The target is the putative catalytic core domain of a MazG NTP pyrophosphohydrolase from Streptomyces. Its binding site spans helices and loops and is rich in aspartate and glutamate, with nonpolar patches and exposed backbone among them.

Target sequence: MVSRPPENWRVWMAQVARDVEAGILEPDCDGATEMYPESLLRATDSALEAFEAEVRGLLEPTDDEVLGAVARVVLALNAVDGDASHGGAGYCTEEREQLCEYIDLTLGEHGVDVAPLAGRRGIDRAEITDAWRDW

The starting design was a minibinder of 63 residues, with two helices joined by a loop.

Starting sequence: GELTPSQMKIYLTTELKLMFFFREIDKKSDKKVSATEVRETRENQRAFINAVLAPVYEKLIAQ

Predicted structure:
Amino acid sequence: MVSRPPENWRVWMAQVARDVEAGILEPDCDGATEMYPESLLRATDSALEAFEAEVRGLLEPTDDEVLGAVARVVLALNAVDGDASHGGAGYCTEEREQLCEYIDLTLGEHGVDVAPLAGRRGIDRAEITDAWRDW
Amino acid sequence: GELTPSQMKIYLTTELKLMFFFREIDKKSDKKVSATEVRETRENQRAFINAVLAPVYEKLIAQ
């Protein structure tokens, strides 16, 4: 799955709305359609888009250059998650996992071999965002 | 899965409400957790949801 997570969240909300309208789900499930306010989705898209552009511009990057790009997107997502303008919406467990996975996959798509990089830093591959992540 | 549409509605609605339940817990949780802890939490939430849904499914098909 290489879609940006906010795209998947939009699709999921739309599907729940259709399922309620079709009688497949009870009407009291319609709260799901407001789980991700548009401001959260757009801010998340913007952070990920900036990360993608940065990674595309890396040419045979050092480990520090890769981790710098990771730090910047993770810090941007900290700011999105903490932004009160989203009405208290933010990242829960599923979103956290999906975002971390997307960052890893984006690096891999651009030729960064994440597992050896993590090994050189003495961390698990899954922990590549942990140093900066506050979501 | 040989649930009627009416029974499938109960099943799917129950699943979605369990997701809402965990989302409310997540909003109150400490956000400074490792990616390993995030994965374990997600896996535990899914296991719990499946454990609740299995007997719901069996009760529905026994009707």

Every structure and outcome described here reflects how a prediction model saw the interface, and none was measured in a laboratory. Each variant was made from the running best, initially the starting design, and compared with it.

The first variant combined K31G in the binder's loop with R46V in helix 2, and was predicted to be neutral. K31 had formed a salt bridge with target D81 and rested against W135, but it also sat near the target's positively charged R96. Glycine gave up the attraction and the repulsion together, so the two may have offset each other. Position 46 had no lasting target contact before or after, while binder R42 gained a salt bridge to target E94. Neither substitution was kept.

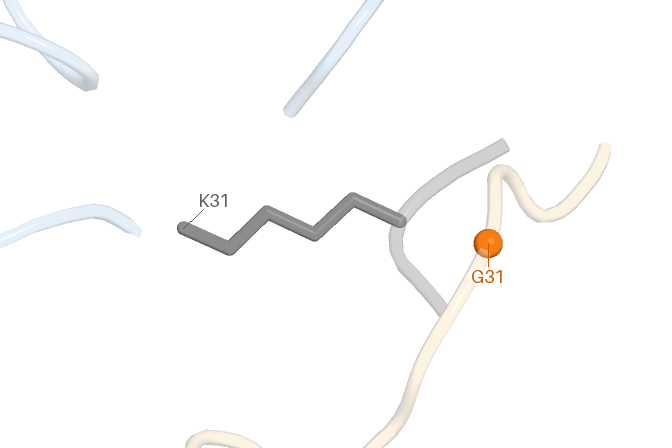
K31G, with the old binder laid onto the new pose, the old side chain in gray and the new in orange; target residues, blue in close-ups, are too distant to be drawn here. Here and below, any dashes link polar atoms that lie close in one sampled model; the text follows the consensus of the predictions, so the two can differ.

K17E, in helix 1, left computed binding about the same. Reversing the charge removed a salt bridge to target D28. Other contacts along the helix shifted: binder K9 and T13 lost some of theirs, while binder M8 and M19 reached target I24 and M35, respectively. These gains may have compensated for the losses. The lysine stayed.

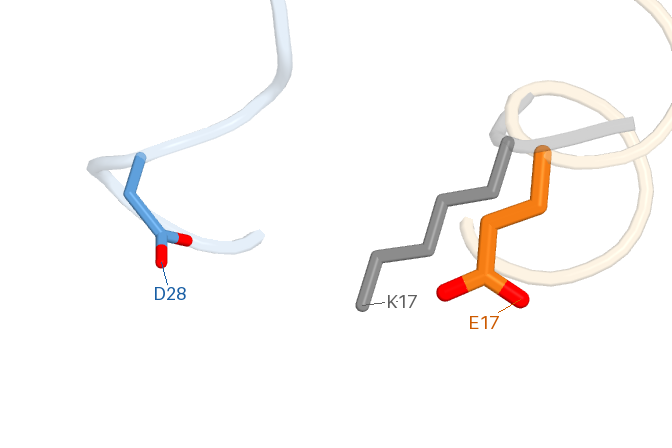
K17E, shown with target D28.

R46L, in helix 2, was predicted to be tolerated. Neither arginine nor leucine engaged the target consistently, which probably explains why exchanging a charge for a hydrocarbon mattered little. The salt bridge from binder R42 to target E94 appeared again without an overall gain, and the starting design remained the running best.

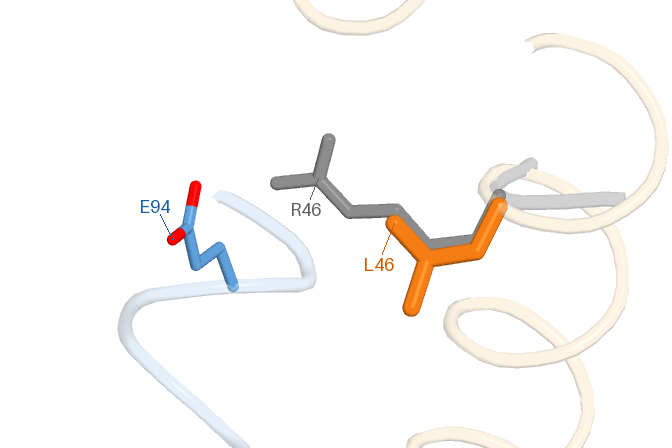
R46L, shown with target E94.

The substitution K17R was predicted to be neutral. Arginine preserved the positive charge and the salt bridge to target D28, and binder K9 added a hydrogen bond to the backbone of target G23. Either basic side chain seemed able to serve this acidic spot, and the substitution was not carried forward.

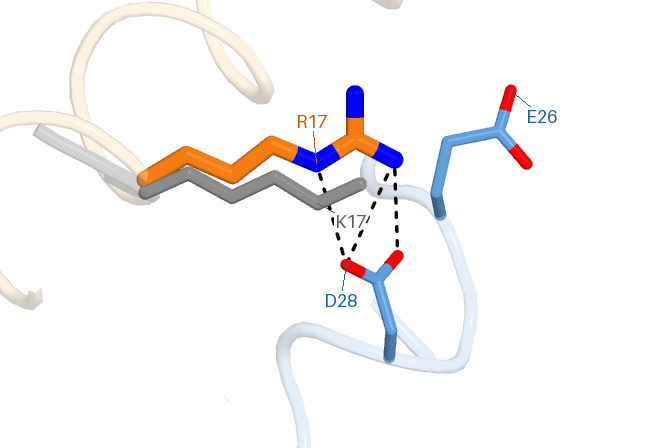
K17R, shown with target E26 and D28.

With Q45R, in helix 2, computed binding went up. Glutamine had only grazed target T93, whereas the longer arginine donated a hydrogen bond to it. One turn away, binder R42 switched its salt bridge from target E97 to E94. Since the E94 bridge had also appeared in neutral variants, the new hydrogen bond and the extra positive charge near an acidic helix are the likelier reasons for the gain. This variant became the running best.

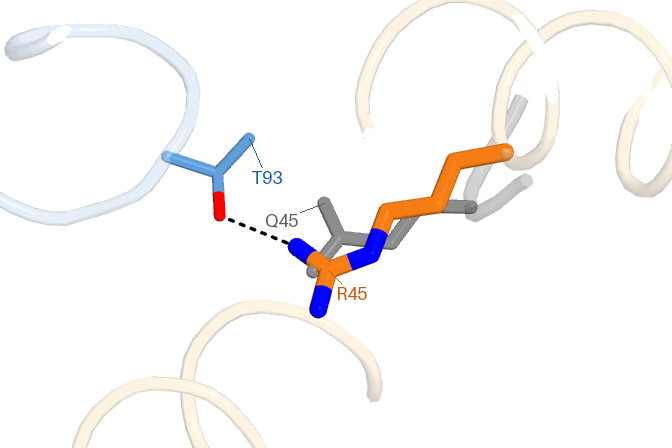
Q45R, shown with target T93.

T13S and F20M, made together in helix 1, were predicted to be beneficial. Serine kept threonine's hydrogen bond to the backbone of target E26 but no longer touched C29. Phenylalanine had lain against target C29, A32 and M35, while the more flexible methionine settled on G31 and A32. Binder L16 also gained contact with target A32, and binder K17 with target C29. Slimmer side chains may have let the helix sit more snugly, though neither substitution can be credited alone. Both were carried forward.

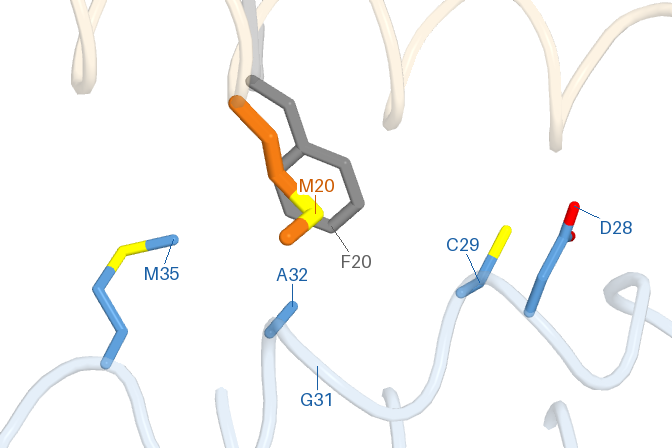
F20M, shown with target D28, C29, G31, A32 and M35.

Computed binding went down with V38H, in helix 2. Valine had nestled against target T93, R96 and E97, and histidine retained only the R96 contact. Binder K17 also lost touch with target C29. Even charged residues offer nonpolar surface along their carbon stems, and a compact branched side chain probably fitted that surface better than a polar ring. Valine was retained.

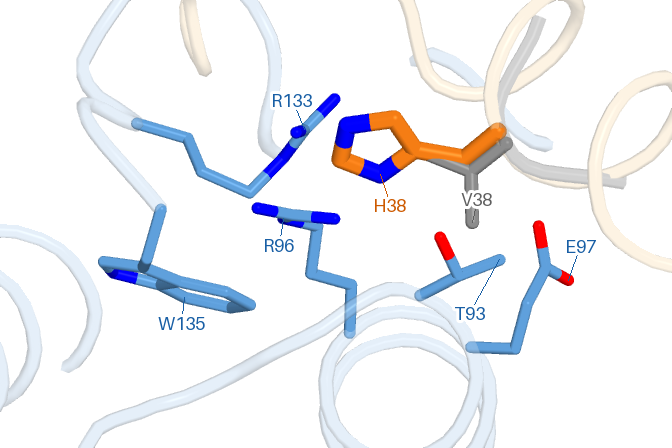
V38H, shown with target T93, R96, E97, R133 and W135.

In helix 1, K9I was predicted to be deleterious. Lysine had stretched along the target loop formed by G23, I24, L25 and E26, but isoleucine reached only G23 and I24. Greater hydrophobicity apparently could not replace lysine's length, or its positive charge near target E26. The running best was unchanged.

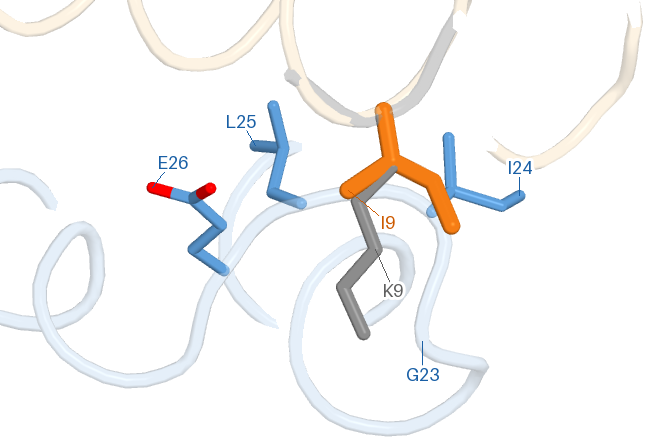
K9I, shown with target G23, I24, L25 and E26.

The variant carrying R39D, in helix 2, was predicted to bind less well. Arginine had lain against target E97 and formed a salt bridge with it, whereas aspartate put a negative charge beside that glutamate. The backbone hydrogen bond from binder A35 to target D130 was lost too, as was the contact of binder T41 with target T93. Binder R42 picked up a bridge to target E97, but this seemingly did not offset the repulsion and the losses. R39 stayed.

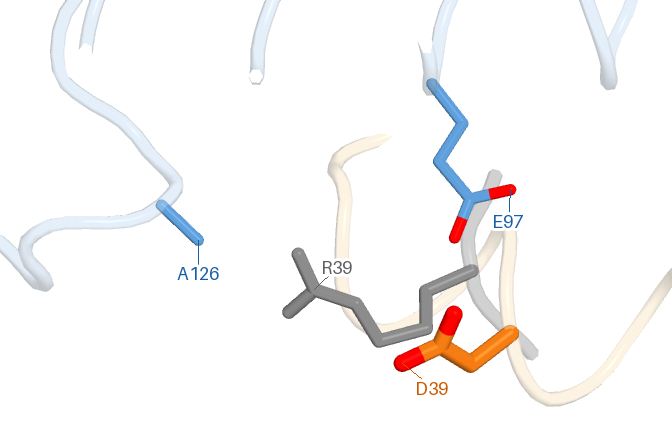
R39D, shown with target E97 and A126.

S13G was predicted to be damaging. Without the serine hydroxyl, this helix 1 position lost its hydrogen bond to the backbone of target E26 and only brushed L25. Its neighbors suffered as well: binder K9 left target G23, and binder K17 lost its contact with target C29 and a salt bridge it had by then formed with E26. Serine may have held this stretch in place, and glycine also tends to destabilize helices. The variant was set aside.

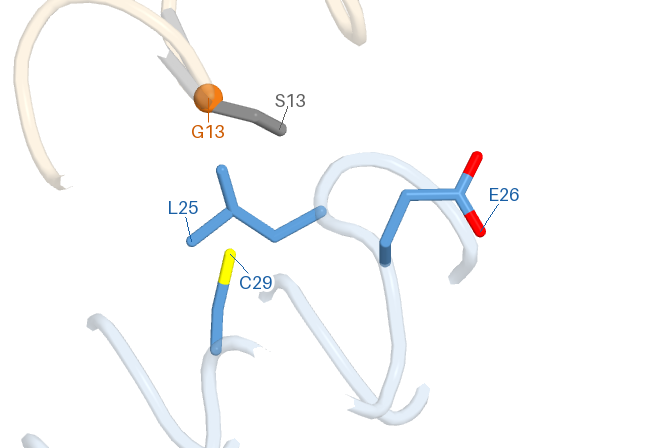
S13G, shown with target L25, E26 and C29.

Pairing K17R with M19F in helix 1 made little difference to computed binding. Arginine maintained the salt bridges to target E26 and D28 but lost the contact with C29. Methionine at position 19 had scarcely reached target W12, whereas phenylalanine pressed against the target's W12, M35 and E94. The substitutions may have offset each other, or each may have mattered little; either way, added contact did not guarantee a predicted gain. Neither was kept.

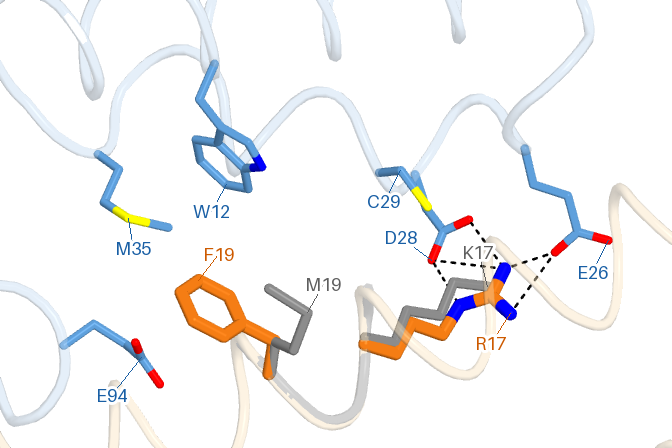
K17R and M19F, shown with target W12, E26, D28, C29, M35 and E94.

P55E, far along helix 2, was predicted to be advantageous. Neither residue made a persistent contact with the target, so the contacts do not explain the result. One possibility is a better formed helix, since proline lacks the backbone amide hydrogen used in helical hydrogen bonding and glutamate fits helices well. The substitution joined the running best.

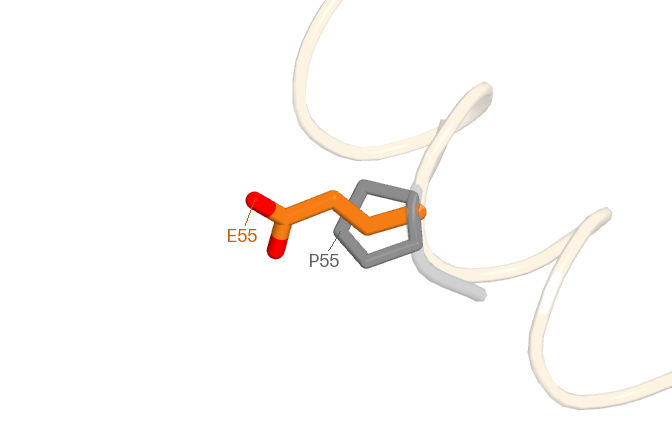
P55E, with no target residue close enough to be drawn.

When R23I in helix 1 was combined with V33Q in the loop, computed binding went down. R23 had formed a salt bridge with target E95, donated a hydrogen bond to the backbone of G90, and leaned on the target's M35 and C92. Isoleucine kept only the contact with target M35, which binder M20 no longer touched. Glutamine at position 33 preserved the hydrogen bond to target R133, made through the binder's backbone. The contacts point toward the loss of arginine, although the pair does not isolate it. Both substitutions were dropped.

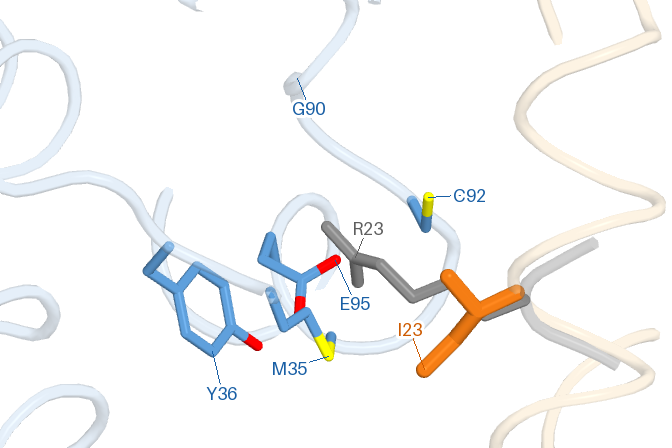
R23I, shown with target M35, Y36, G90, C92 and E95.

A35M, at the start of helix 2, was predicted to be beneficial. Alanine had contributed only a backbone hydrogen bond to target D130. Methionine kept that bond and extended its side chain among target R96, E97, C100 and R133. Filling this space with a flexible nonpolar chain apparently outweighed the contacts lost between binder V38 and target E97 and between binder T41 and target T93. This variant became the running best.

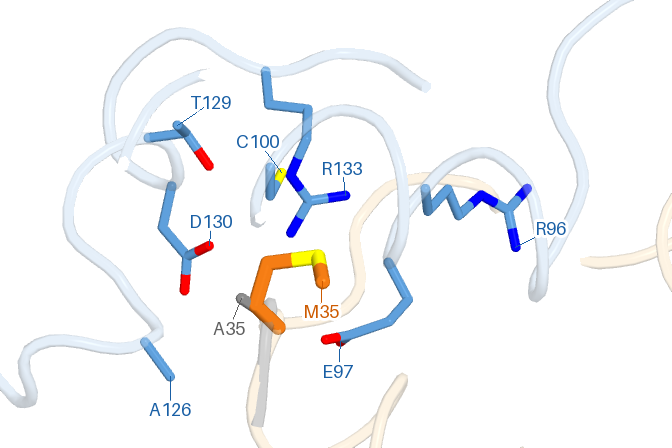
A35M, shown with target R96, E97, C100, A126, T129, D130 and R133.

K9G sent computed binding down. Where lysine had covered the target loop from G23 to E26, glycine made only glancing contact with I24 and L25. Together with the isoleucine result, this suggests that the position depends on a long side chain that can follow the loop. K9 was retained.

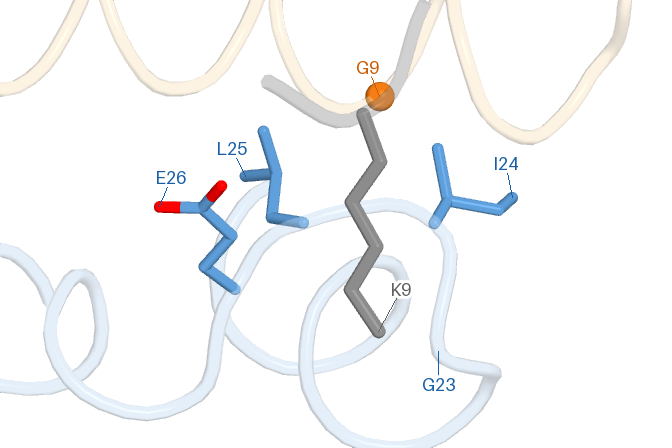
K9G, shown with target G23, I24, L25 and E26.

D26M, near the end of helix 1, was predicted to be severely damaging. Aspartate had sat against target C92 and formed hydrogen bonds to both the backbone and the side chain of T93. Methionine made neither bond and merely skimmed target T93 and R96. Salt bridges along helix 2 also rearranged: binder R39 lost target E97, binder R42 moved from target E94 to E97, and binder R45 took up E94. The short carboxylate probably acted as a precise anchor, even on this acidic target. D26 stayed.

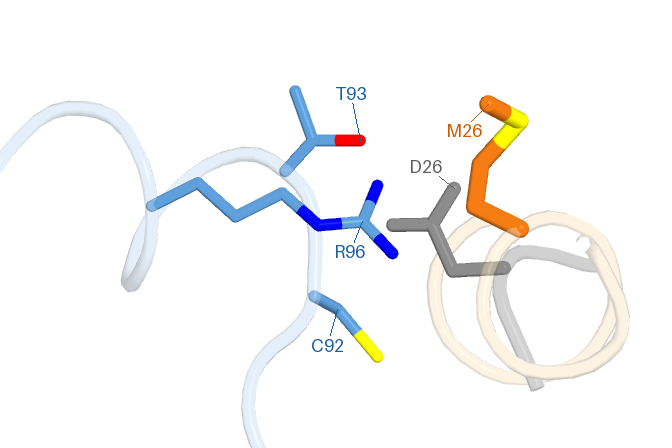
D26M, shown with target C92, T93 and R96.

The combination of S13T in helix 1 and R45H in helix 2 was predicted to be deleterious. Threonine kept the hydrogen bond to the backbone of target E26 and regained contact with C29, while binder K17 lost its hold on both of those residues. Histidine, shorter than arginine and mostly uncharged, lost the hydrogen bond to target T93. Both positions had changed in earlier favorable variants, and either could account for the decline. Neither substitution was kept.

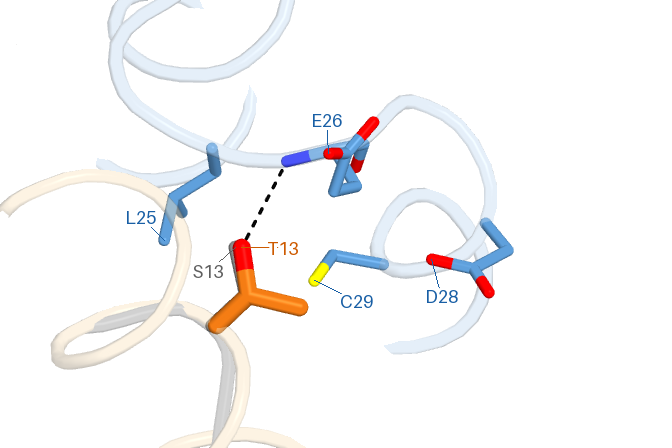
S13T, shown with target L25, E26, D28 and C29.

In the binder's loop, S34K was predicted to be tolerated. Serine had rested on target E127, whereas lysine passed lightly by E127, D130 and R133 without forming a salt bridge. Binder T36 gained contacts with target D124 and E127, perhaps making up the difference. Simply placing a positive charge near acidic residues brought no predicted gain, and serine stayed.

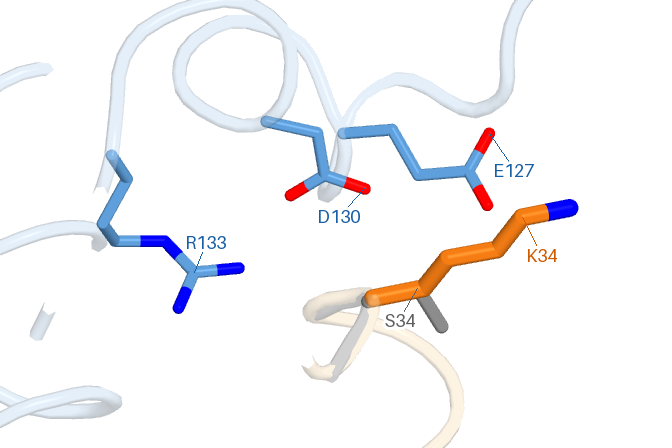
S34K, shown with target E127, D130 and R133.

K17E was tried again on the current running best, and computed binding went down. Here lysine had bridged to both target E26 and D28 and touched C29. Glutamate lost these contacts and placed a like charge near target D28. The same substitution had been neutral in the starting design, where lysine bridged only to D28 and new contacts arose elsewhere. Its cost therefore seems to depend on the surrounding design. K17 was retained.

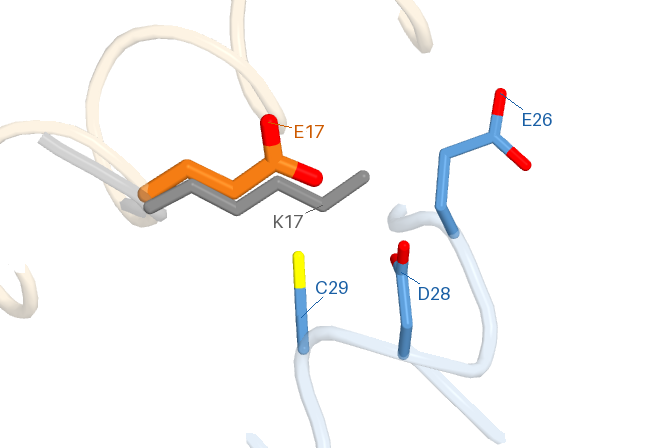
K17E, shown with target E26, D28 and C29.

The best design overall carried T13S, F20M, A35M, Q45R and P55E. It was predicted to bind far better than the starting design, and its interface was modelled with confidence.

Final sequence: GELTPSQMKIYLSTELKLMMFFREIDKKSDKKVSMTEVRETRENRRAFINAVLAEVYEKLIAQ

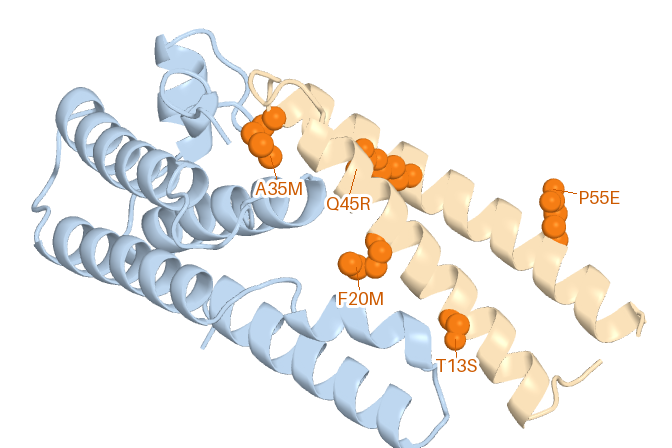
The whole final complex, with the target in pale blue, the binder in pale orange and the side chains that differ from the start as orange spheres.

Against this target, the predictions favor long basic side chains placed where they can reach a specific partner. On helix 1, binder K9 followed the target loop from G23 to E26, lysine or arginine at position 17 paired with target E26 and D28, and binder R23 engaged target G90 and E95. On helix 2, R39, R42 and R45 met target E97, E94 and T93, respectively. The predictions also favor short polar side chains at exposed target backbone: a hydroxyl at binder position 13 for target E26 and, above all, aspartate at binder position 26 for target T93.

Among nonpolar residues, they favor fit over bulk. Binder L16 and M20 covered the patch around target A32, a compact V38 lay against target T93 and R96, and binder M35 reached toward target C100 and R133. Away from the interface, glutamate was preferred to proline at binder position 55. The predictions argue against acidic residues at binder positions 17 and 39 in the final design, glycine at 9 or 13, isoleucine at 9, histidine at 38, and especially trading the hydrogen bonds of D26 for a hydrophobic side chain.